The starting design was an antibody Fv set against dihydroneopterin aldolase from Rhodospirillales.

Target: MRIMDQKIILQRMVVDCQIGIHPHEKAGPQAITVDVTLGLSASLAAQNDDILTTVDYDQVWNGVHELVKARPYNLQETLCAAIAELCLALDNVDQVWVRTGKPDIYPDCESISYQLHALADAAAGS

Starting design: VH: EVKLVESGGGLVKPGGSLKLSCAASGFSKILSSMSWVRQTADKRLEWVASIDLSGIQDYSGSVKGRFTISRDIARNILYLQMSSLRSEDTAMYYCARIFVFDPDDLHWGQGTLVTVSS VL: DVVVTQTPLSLPVSLGDQASISCRSSEVHVDVDGDTLLEWYLQKPGQSPKLLIYKASNRFPGVPDRFSGSGSGTDFTLKISRVEAEDLGVYYCFDNYYGSPKFGGGTKLEIK

A model of the two together, with the target as the first chain:
């Protein structure tokens, strides 16, 4: 077996966030969803069931909760960018996909979401 | 041991420039936001600037347009580029983490003194 | 345009006295959980500020129970039930609102 691509996925974290520009959004928090996919660097290989040979996704989970709770946001784009920078600062993460969603905006939409895909800078990633 | 260590303070003439640095060490997590706070000789504290992990910068009205906050996320270094310095900018400048959810994450450095004088 | 007003500016006491410091903010600020974004700090000579009280009334771990914070909305009070020598210094209230945080002017607690 030859592994060509490896990802870690934190799927649908549900968190309360002060986010948005409308008066009702600024009056209190709303539940949002957060999805994070970590693209692992090609040099990473999990070996011998050893935690030191993989990415610590607890840092992503804890960091998302801190970012969401530490301040209000106007735009989903801002929160997604912060989450992407958090992830790309981890060793062995070369790229990230981040999606946030507001599931309670429209009765006939499942959610209103923003998603970005980001790569580590070549100078930082080396 | 969590530490914030400021450097780069000194004596500078009005209209001059100075760049402050803050090295952050001992943190077990990526720092979401970092700030500069200054204290004048009369002991008043003033928030100066903050930068969050998304790169959004916020400035007090007294320094906006003259100071630039930046950070190196990988090295955990915070910077403050000060330009067009005035005598009222004379203060002890603290690096601080003040926008935290868990109060255990709140930290202040020991400060670096900036003196703006002829 | 947040204004944070702290009174008194100087508070002379004898050891063992009760001390009371007021803080008023022109706006109401709360966090994601609805908790007030008002903090109290003590700065002793030669030191950086140290957190005493967060969210208006919660003592930071290690802070003696003679310190208590109270208040809501725009009016807040820090009380020291029995002042000790180690309590001397300058006290600050802080409205910790992201993007526009404000300190009170400070209260110097000193011996008569």

Nothing was tested at the bench, so all structures and effects on binding here are a model's predictions. Residues are numbered sequentially along each chain, not by an antibody scheme.

The heavy chain lay across two target helices. Its Ile30, Ser32 and Leu53 covered a hydrophobic patch formed by target Leu67, Ala82, Leu86 and Ala89, while its Asp52 and Arg97 made salt bridges to target Arg71 and Glu66. Light-chain Val32 reached the target around Asp16 and Pro29, and light-chain Tyr98 rested against target Arg71.

## Trial 1

Heavy-chain F99Y and F101Q changed two CDR-H3 rings, of which Phe99 grazed target Ala70 and Phe101 leaned on target Lys69. The pair scored below the starting design. The model could not place this variant reliably, so there were no new contacts to read. Both edits added polarity, which may suit this surface poorly.

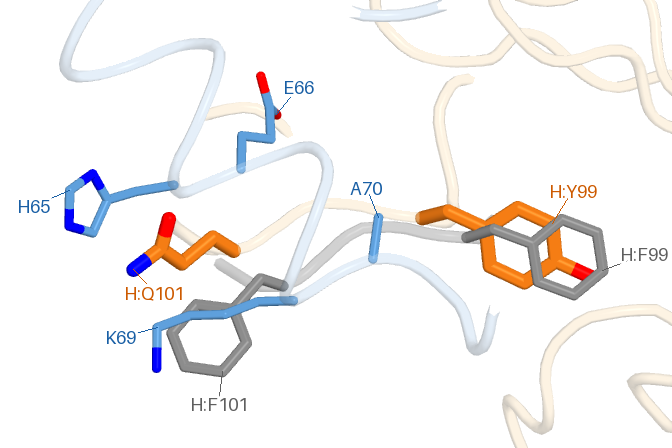
Heavy-chain F99Y and F101Q near target Glu66, Lys69 and Ala70, with old side chains gray, new ones orange and target residues blue. In every panel, a dashed line is a polar contact in that particular model; a bond that most other predictions lack is treated as absent in the text.

## Trial 2

Heavy-chain F99N and light-chain Y98N replaced the rings beside target Ala70 and Arg71, respectively. This was computed to be strongly unfavorable, and the start remained the running best. Again no trustworthy pose emerged. Two small amides probably could not supply the nonpolar surface of two aromatics.

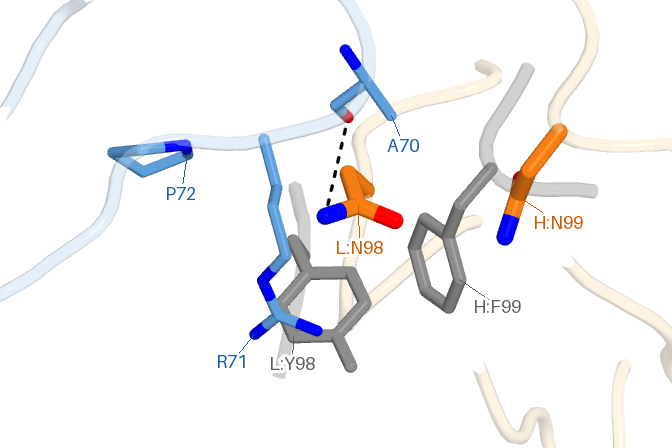
Heavy-chain F99N and light-chain Y98N beside target Ala70, Arg71 and Pro72.

## Trial 3

In CDR-H2, heavy-chain D52I removed a salt bridge to target Arg71, and G55L added a side chain where there had been no lasting contact. The variant scored above the start and became the running best.

Ile52 lay against target Arg71, and Leu55 reached target Ala81 and Glu85. Heavy-chain Ile30 and Ser54 gained backbone hydrogen bonds to target Gln59 and Glu85. Arginine has a long aliphatic stem, and covering it may be worth more than an ion pair that costs desolvation, though this trial could not separate the edits.

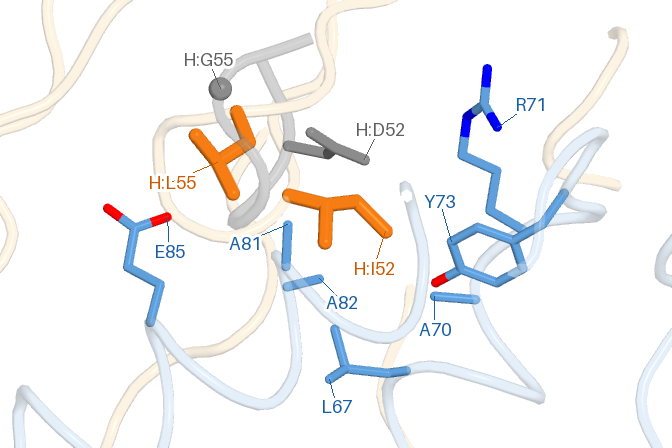
Heavy-chain D52I and G55L with target Leu67, Arg71, Ala81 and Glu85.

## Trial 4

Heavy-chain S33V altered a serine that brushed target Glu66, and light-chain Y98F took the hydroxyl off a ring touching target Ala70 and Arg71. Together they were computed to be favorable, and both were carried forward.

Val33 made only glancing contact with target Glu66 and Ala70, while Phe98 extended its reach to target Pro72. Heavy-chain Ser28 also gained a backbone hydrogen bond to target Gln59. Shedding hydroxyls near alanine and proline plausibly made this region easier to bury.

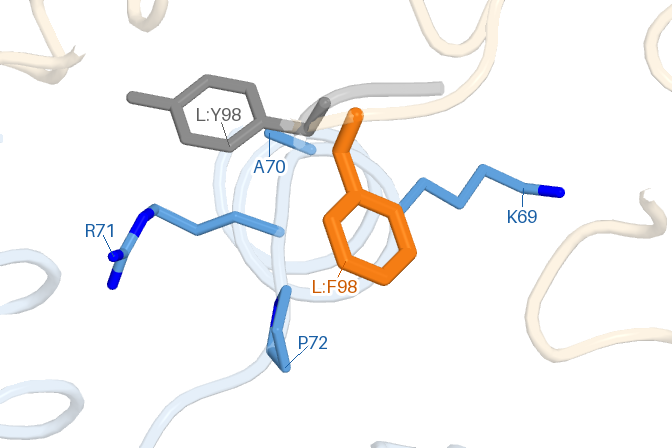
Light-chain Y98F beside target Ala70, Arg71 and Pro72.

## Trial 5

Heavy-chain L55V and I56V shortened two neighbors. Leu55 had touched target Ala81 and Glu85, and Ile56 had touched target Arg71, Tyr73 and Thr78. The variant scored about level with the running best and was not kept. Val55 met target Ala81 and Ala82, and Val56 retained only Arg71, suggesting that the lost contacts mattered little.

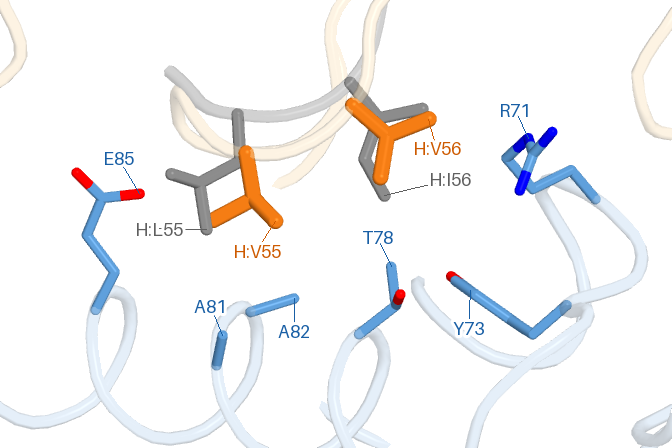
Heavy-chain L55V and I56V near target Arg71, Tyr73, Ala81 and Glu85.

## Trial 6

Next came heavy-chain I30P and D58Y. Ile30 had a backbone hydrogen bond to target Gln59 and nestled against target Leu86, Ala89 and Leu90, while Asp58 formed a salt bridge with target Arg71. The result fell far below the running best, with no dependable pose. Proline lacks a backbone NH and constrains the loop, and tyrosine lacks the charge, so either edit could have been responsible.

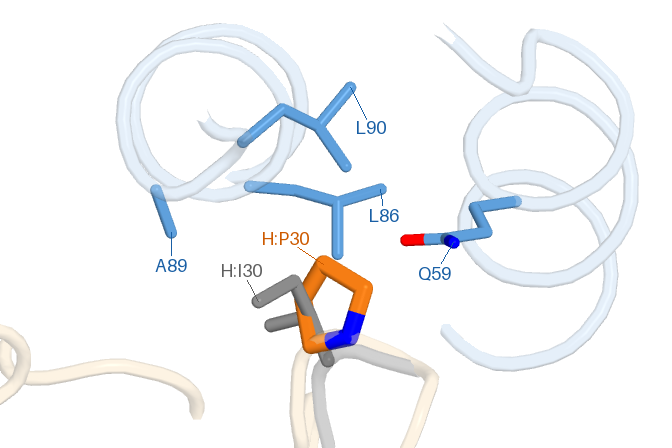
Heavy-chain I30P with target Gln59, Leu86, Ala89 and Leu90.

## Trial 7

Heavy-chain L53R put a charge where leucine met target Leu67, Glu85 and Leu86, and R97S removed the partner of target Glu66. The combination was computed to be highly unfavorable.

Arg53 still touched both leucines and formed a salt bridge with Glu85, but Ser97 made no steady contact. Heavy-chain Lys29 paired with Glu66 instead, and both backbone hydrogen bonds to target Gln59 vanished. The new ion pairs apparently could not make up for a charge in the hydrophobic patch, the loss of Arg97, or both.

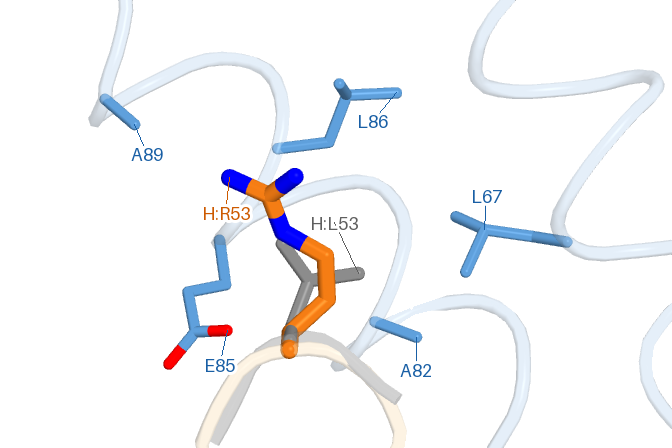
Heavy-chain L53R among target Leu67, Glu85 and Leu86.

## Trial 8

Heavy-chain R97I also gave up the salt bridge to target Glu66, and F101W enlarged a ring that lay along target Trp61, His65, Glu66 and Lys69. This design scored below the running best. Ile97 made no lasting contact, Trp101 missed Trp61, and heavy-chain Lys29 again took over Glu66. The result fit a useful role for Arg97, although the bulkier ring may have cost something too.

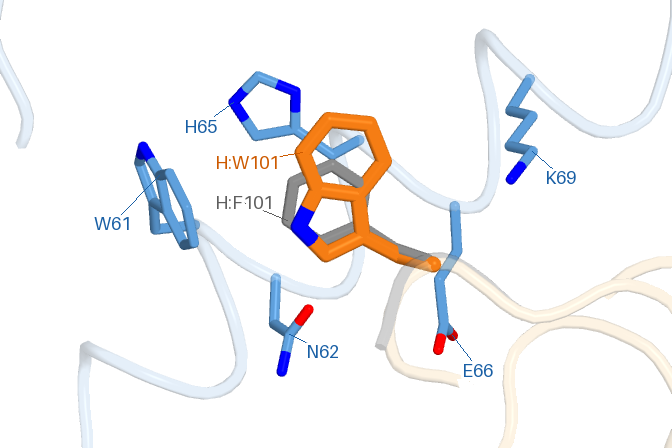
Heavy-chain F101W against target Trp61, His65, Glu66 and Lys69.

## Trial 9

Two serines changed in heavy-chain S32Q and S54D. Ser32 had hydrogen-bonded to target Glu66 and touched target Leu67, and Ser54 had hydrogen-bonded to target Glu85. The pair scored far below the running best.

Gln32 contacted target Gly63 and Glu66 but left Leu67, as did heavy-chain Leu53. Asp54 kept a backbone hydrogen bond to Glu85 but brought its own negative charge alongside. Repulsion and poorer coverage of Leu67 were both likely costs.

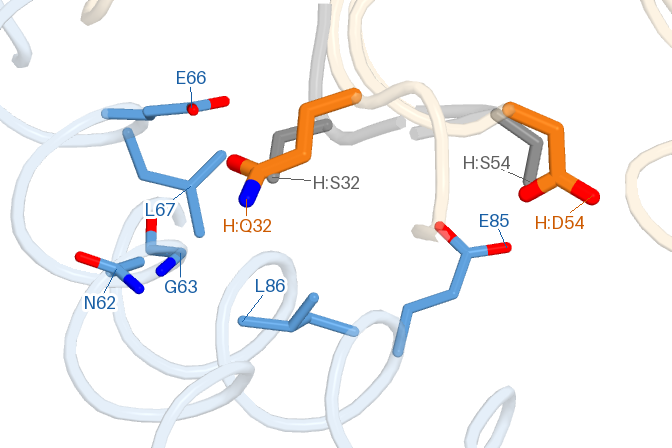
Heavy-chain S32Q and S54D with target Gly63, Glu66, Leu67 and Glu85.

## Trial 10

Heavy-chain I52D and light-chain F98Y restored two starting residues. Ile52 had rested on target Arg71, and Phe98 on target Ala70, Arg71 and Pro72. The double reversion was computed to be strongly unfavorable.

Asp52 regained its salt bridge and Tyr98 hydrogen-bonded to Arg71, yet both backbone bonds to target Gln59 were lost. Satisfying the arginine locally seemed to come at the expense of the fit elsewhere.

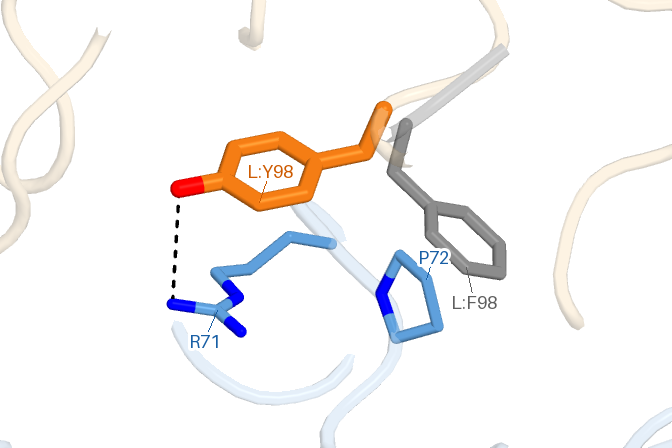
Light-chain F98Y near target Arg71 and Pro72, with the old binder laid onto the new pose.

## Trial 11

Heavy-chain V33H enlarged a residue that skimmed target Glu66 and Ala70, and F101E replaced the ring spanning target Trp61, His65, Glu66 and Lys69. The variant scored below the running best.

His33 settled against Ala70. Glu101 formed a salt bridge with Lys69 but lost the ring's other contacts, and heavy-chain Arg97 parted from Glu66. An exposed ion pair was probably a poor trade for broad aromatic packing.

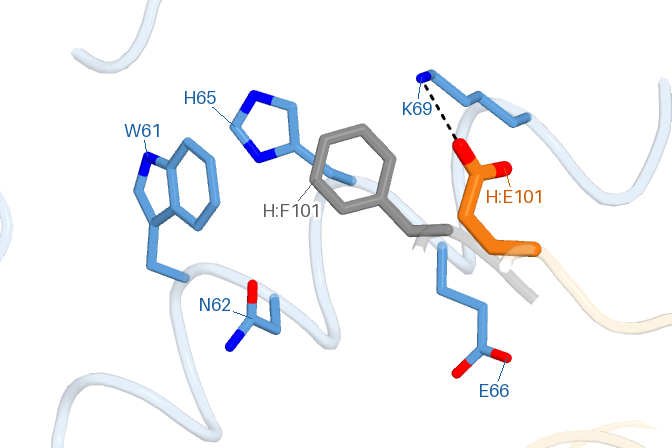
Heavy-chain F101E beside target Trp61, His65, Glu66 and Lys69.

## Trial 12

Heavy-chain S28T changed a residue whose backbone bonded to target Gln59, while I52D again replaced the isoleucine on target Arg71. The design landed far below the running best.

The pose shifted, Asp52 paired with Arg71, and neither Thr28 nor heavy-chain Ile30 held on to Gln59. Two large drops now shared I52D, which pointed to the aspartate, although it was never changed alone.

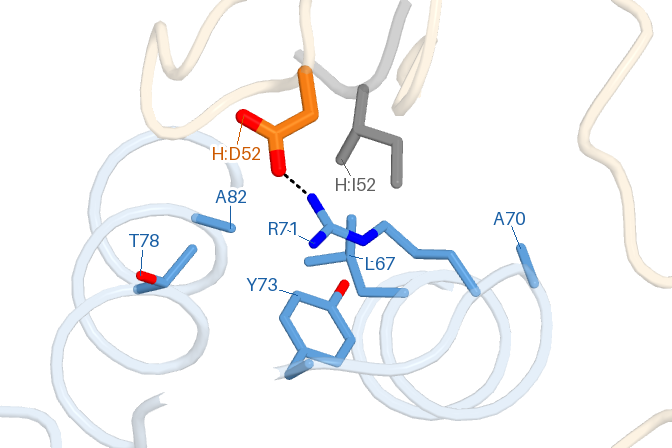
Heavy-chain I52D with target Leu67, Ala70, Arg71 and Tyr73.

## Trial 13

Heavy-chain L55F enlarged the side chain on target Ala81 and Glu85, and light-chain D31S removed a salt bridge to target Lys69. The edits were computed to be roughly neutral and were not kept. Phe55 added target Ala82, Ser31 only grazed Lys69, and light-chain Asp33 also lost its salt bridge to that lysine. Those ion pairs seemed dispensable, unless the new ring offset their loss.

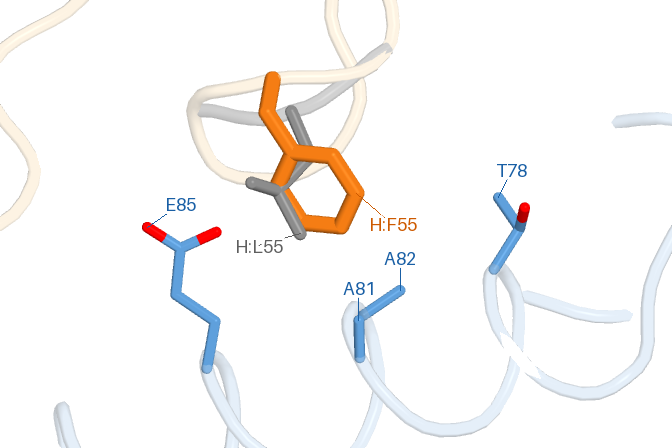
Heavy-chain L55F over target Ala81, Ala82 and Glu85.

## Trial 14

Heavy-chain S28G trimmed the serine bonded through its backbone to target Gln59, and light-chain D31R reversed the charge paired with target Lys69. The variant scored about the same as the running best, which stayed in place. Gly28 barely reached Gln59, while Arg31 found a salt bridge with target Asp16. With both an acid and a base within reach, this position apparently tolerated either charge.

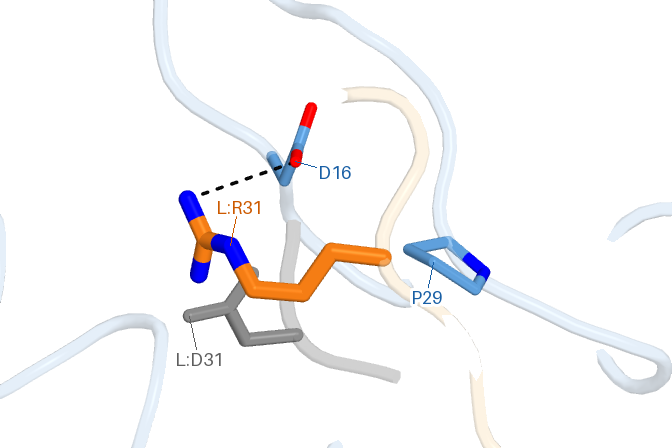
Light-chain D31R near target Asp16 and Pro29, with the old binder laid onto the new pose.

## Trial 15

Heavy-chain D102S changed a residue with no lasting target contact, and light-chain F98M replaced the ring on target Ala70, Arg71 and Pro72. This was computed to be unfavorable. Ser102 likewise stayed clear of the target, and Met98 kept Ala70 and Arg71 but lost Pro72. A flat ring may fit better than a flexible chain, though the contacts could not reveal any effect of D102S on its loop.

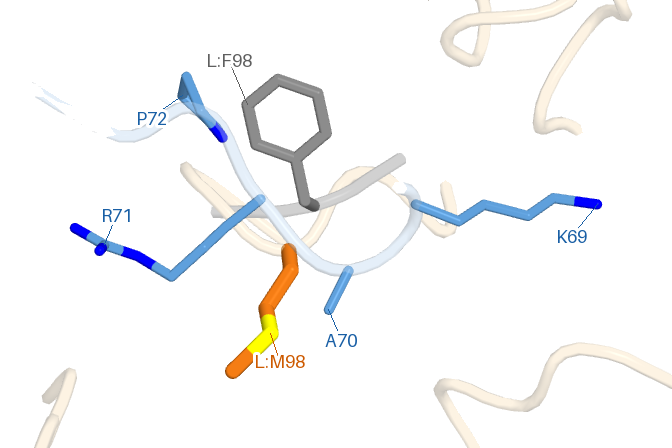
Light-chain F98M beside target Ala70, Arg71 and Pro72.

## Trial 16

Heavy-chain S32I replaced the serine that hydrogen-bonded to target Glu66 and touched target Leu67, and L55G removed the side chain on target Ala81 and Glu85. The pair scored above the running best and was kept.

Ile32 fitted against target Gly63, Leu67 and Leu86, while Gly55 made no steady contact. Heavy-chain Ile52 now reached Leu67 as Leu53 left it, and heavy-chain Val33 closed on target Ala70. Better filling of the hydrophobic patch was the likeliest reason, though the glycine may also have helped the loop settle.

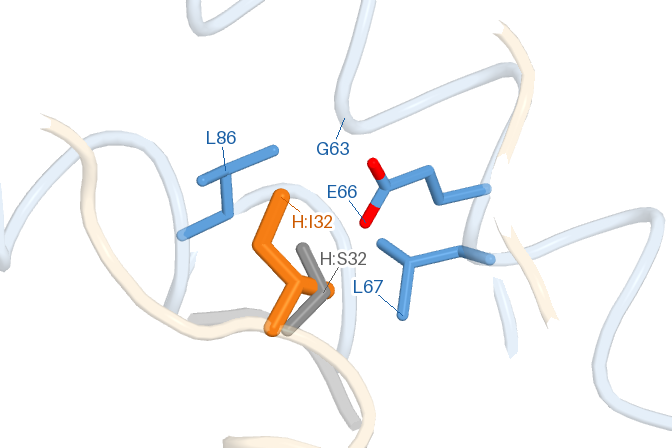
Heavy-chain S32I with target Gly63, Glu66, Leu67 and Leu86.

## The overall best and what the target wants

The design from trial 16 was the overall best, scoring far above the start with a confidently predicted interface. It carried heavy-chain S32I, S33V and D52I, plus light-chain Y98F.

Final design: VH: EVKLVESGGGLVKPGGSLKLSCAASGFSKILIVMSWVRQTADKRLEWVASIILSGIQDYSGSVKGRFTISRDIARNILYLQMSSLRSEDTAMYYCARIFVFDPDDLHWGQGTLVTVSS VL: DVVVTQTPLSLPVSLGDQASISCRSSEVHVDVDGDTLLEWYLQKPGQSPKLLIYKASNRFPGVPDRFSGSGSGTDFTLKISRVEAEDLGVYYCFDNYFGSPKFGGGTKLEIK

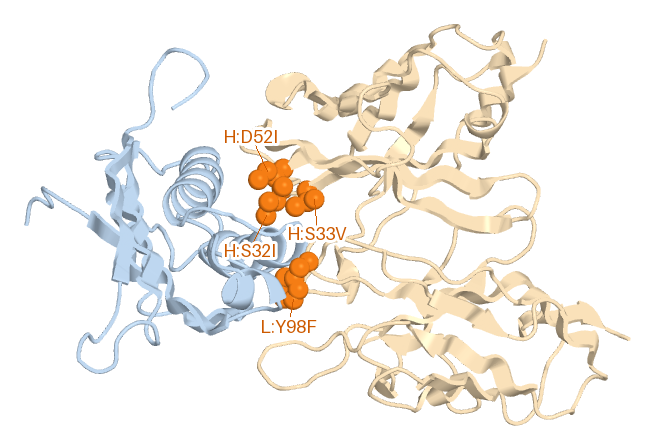
The whole final complex, with the target pale blue, the binder pale orange and side chains that differ from the start as orange spheres.

The predictions favored aliphatic side chains at heavy-chain positions 30, 32, 33, 52 and 53, covering target Gly63, Leu67, Ala70, Leu86, Ala89 and Leu90. They also favored keeping phenylalanine at heavy-chain 99 and 101, against target Ala70 and the Trp61 and His65 pair, and at light-chain 98. That last ring ended up against target Asp16, Gln18, Pro29 and Val68, so its exact partners were less certain.

The polar anchors that lasted were heavy-chain Arg97 with target Glu66, heavy-chain Asp58 with target Arg71, and the backbone of heavy-chain Ile30 with target Gln59. Heavy-chain 55 and light-chain 31 accepted varied side chains.

Since edits always came in pairs, these preferences remain inferences. The predictions argued against aspartate at heavy-chain 52 or 54, proline at heavy-chain 30, and trading hydrophobic packing for charge at heavy-chain 53 or 101, even when that made a new salt bridge.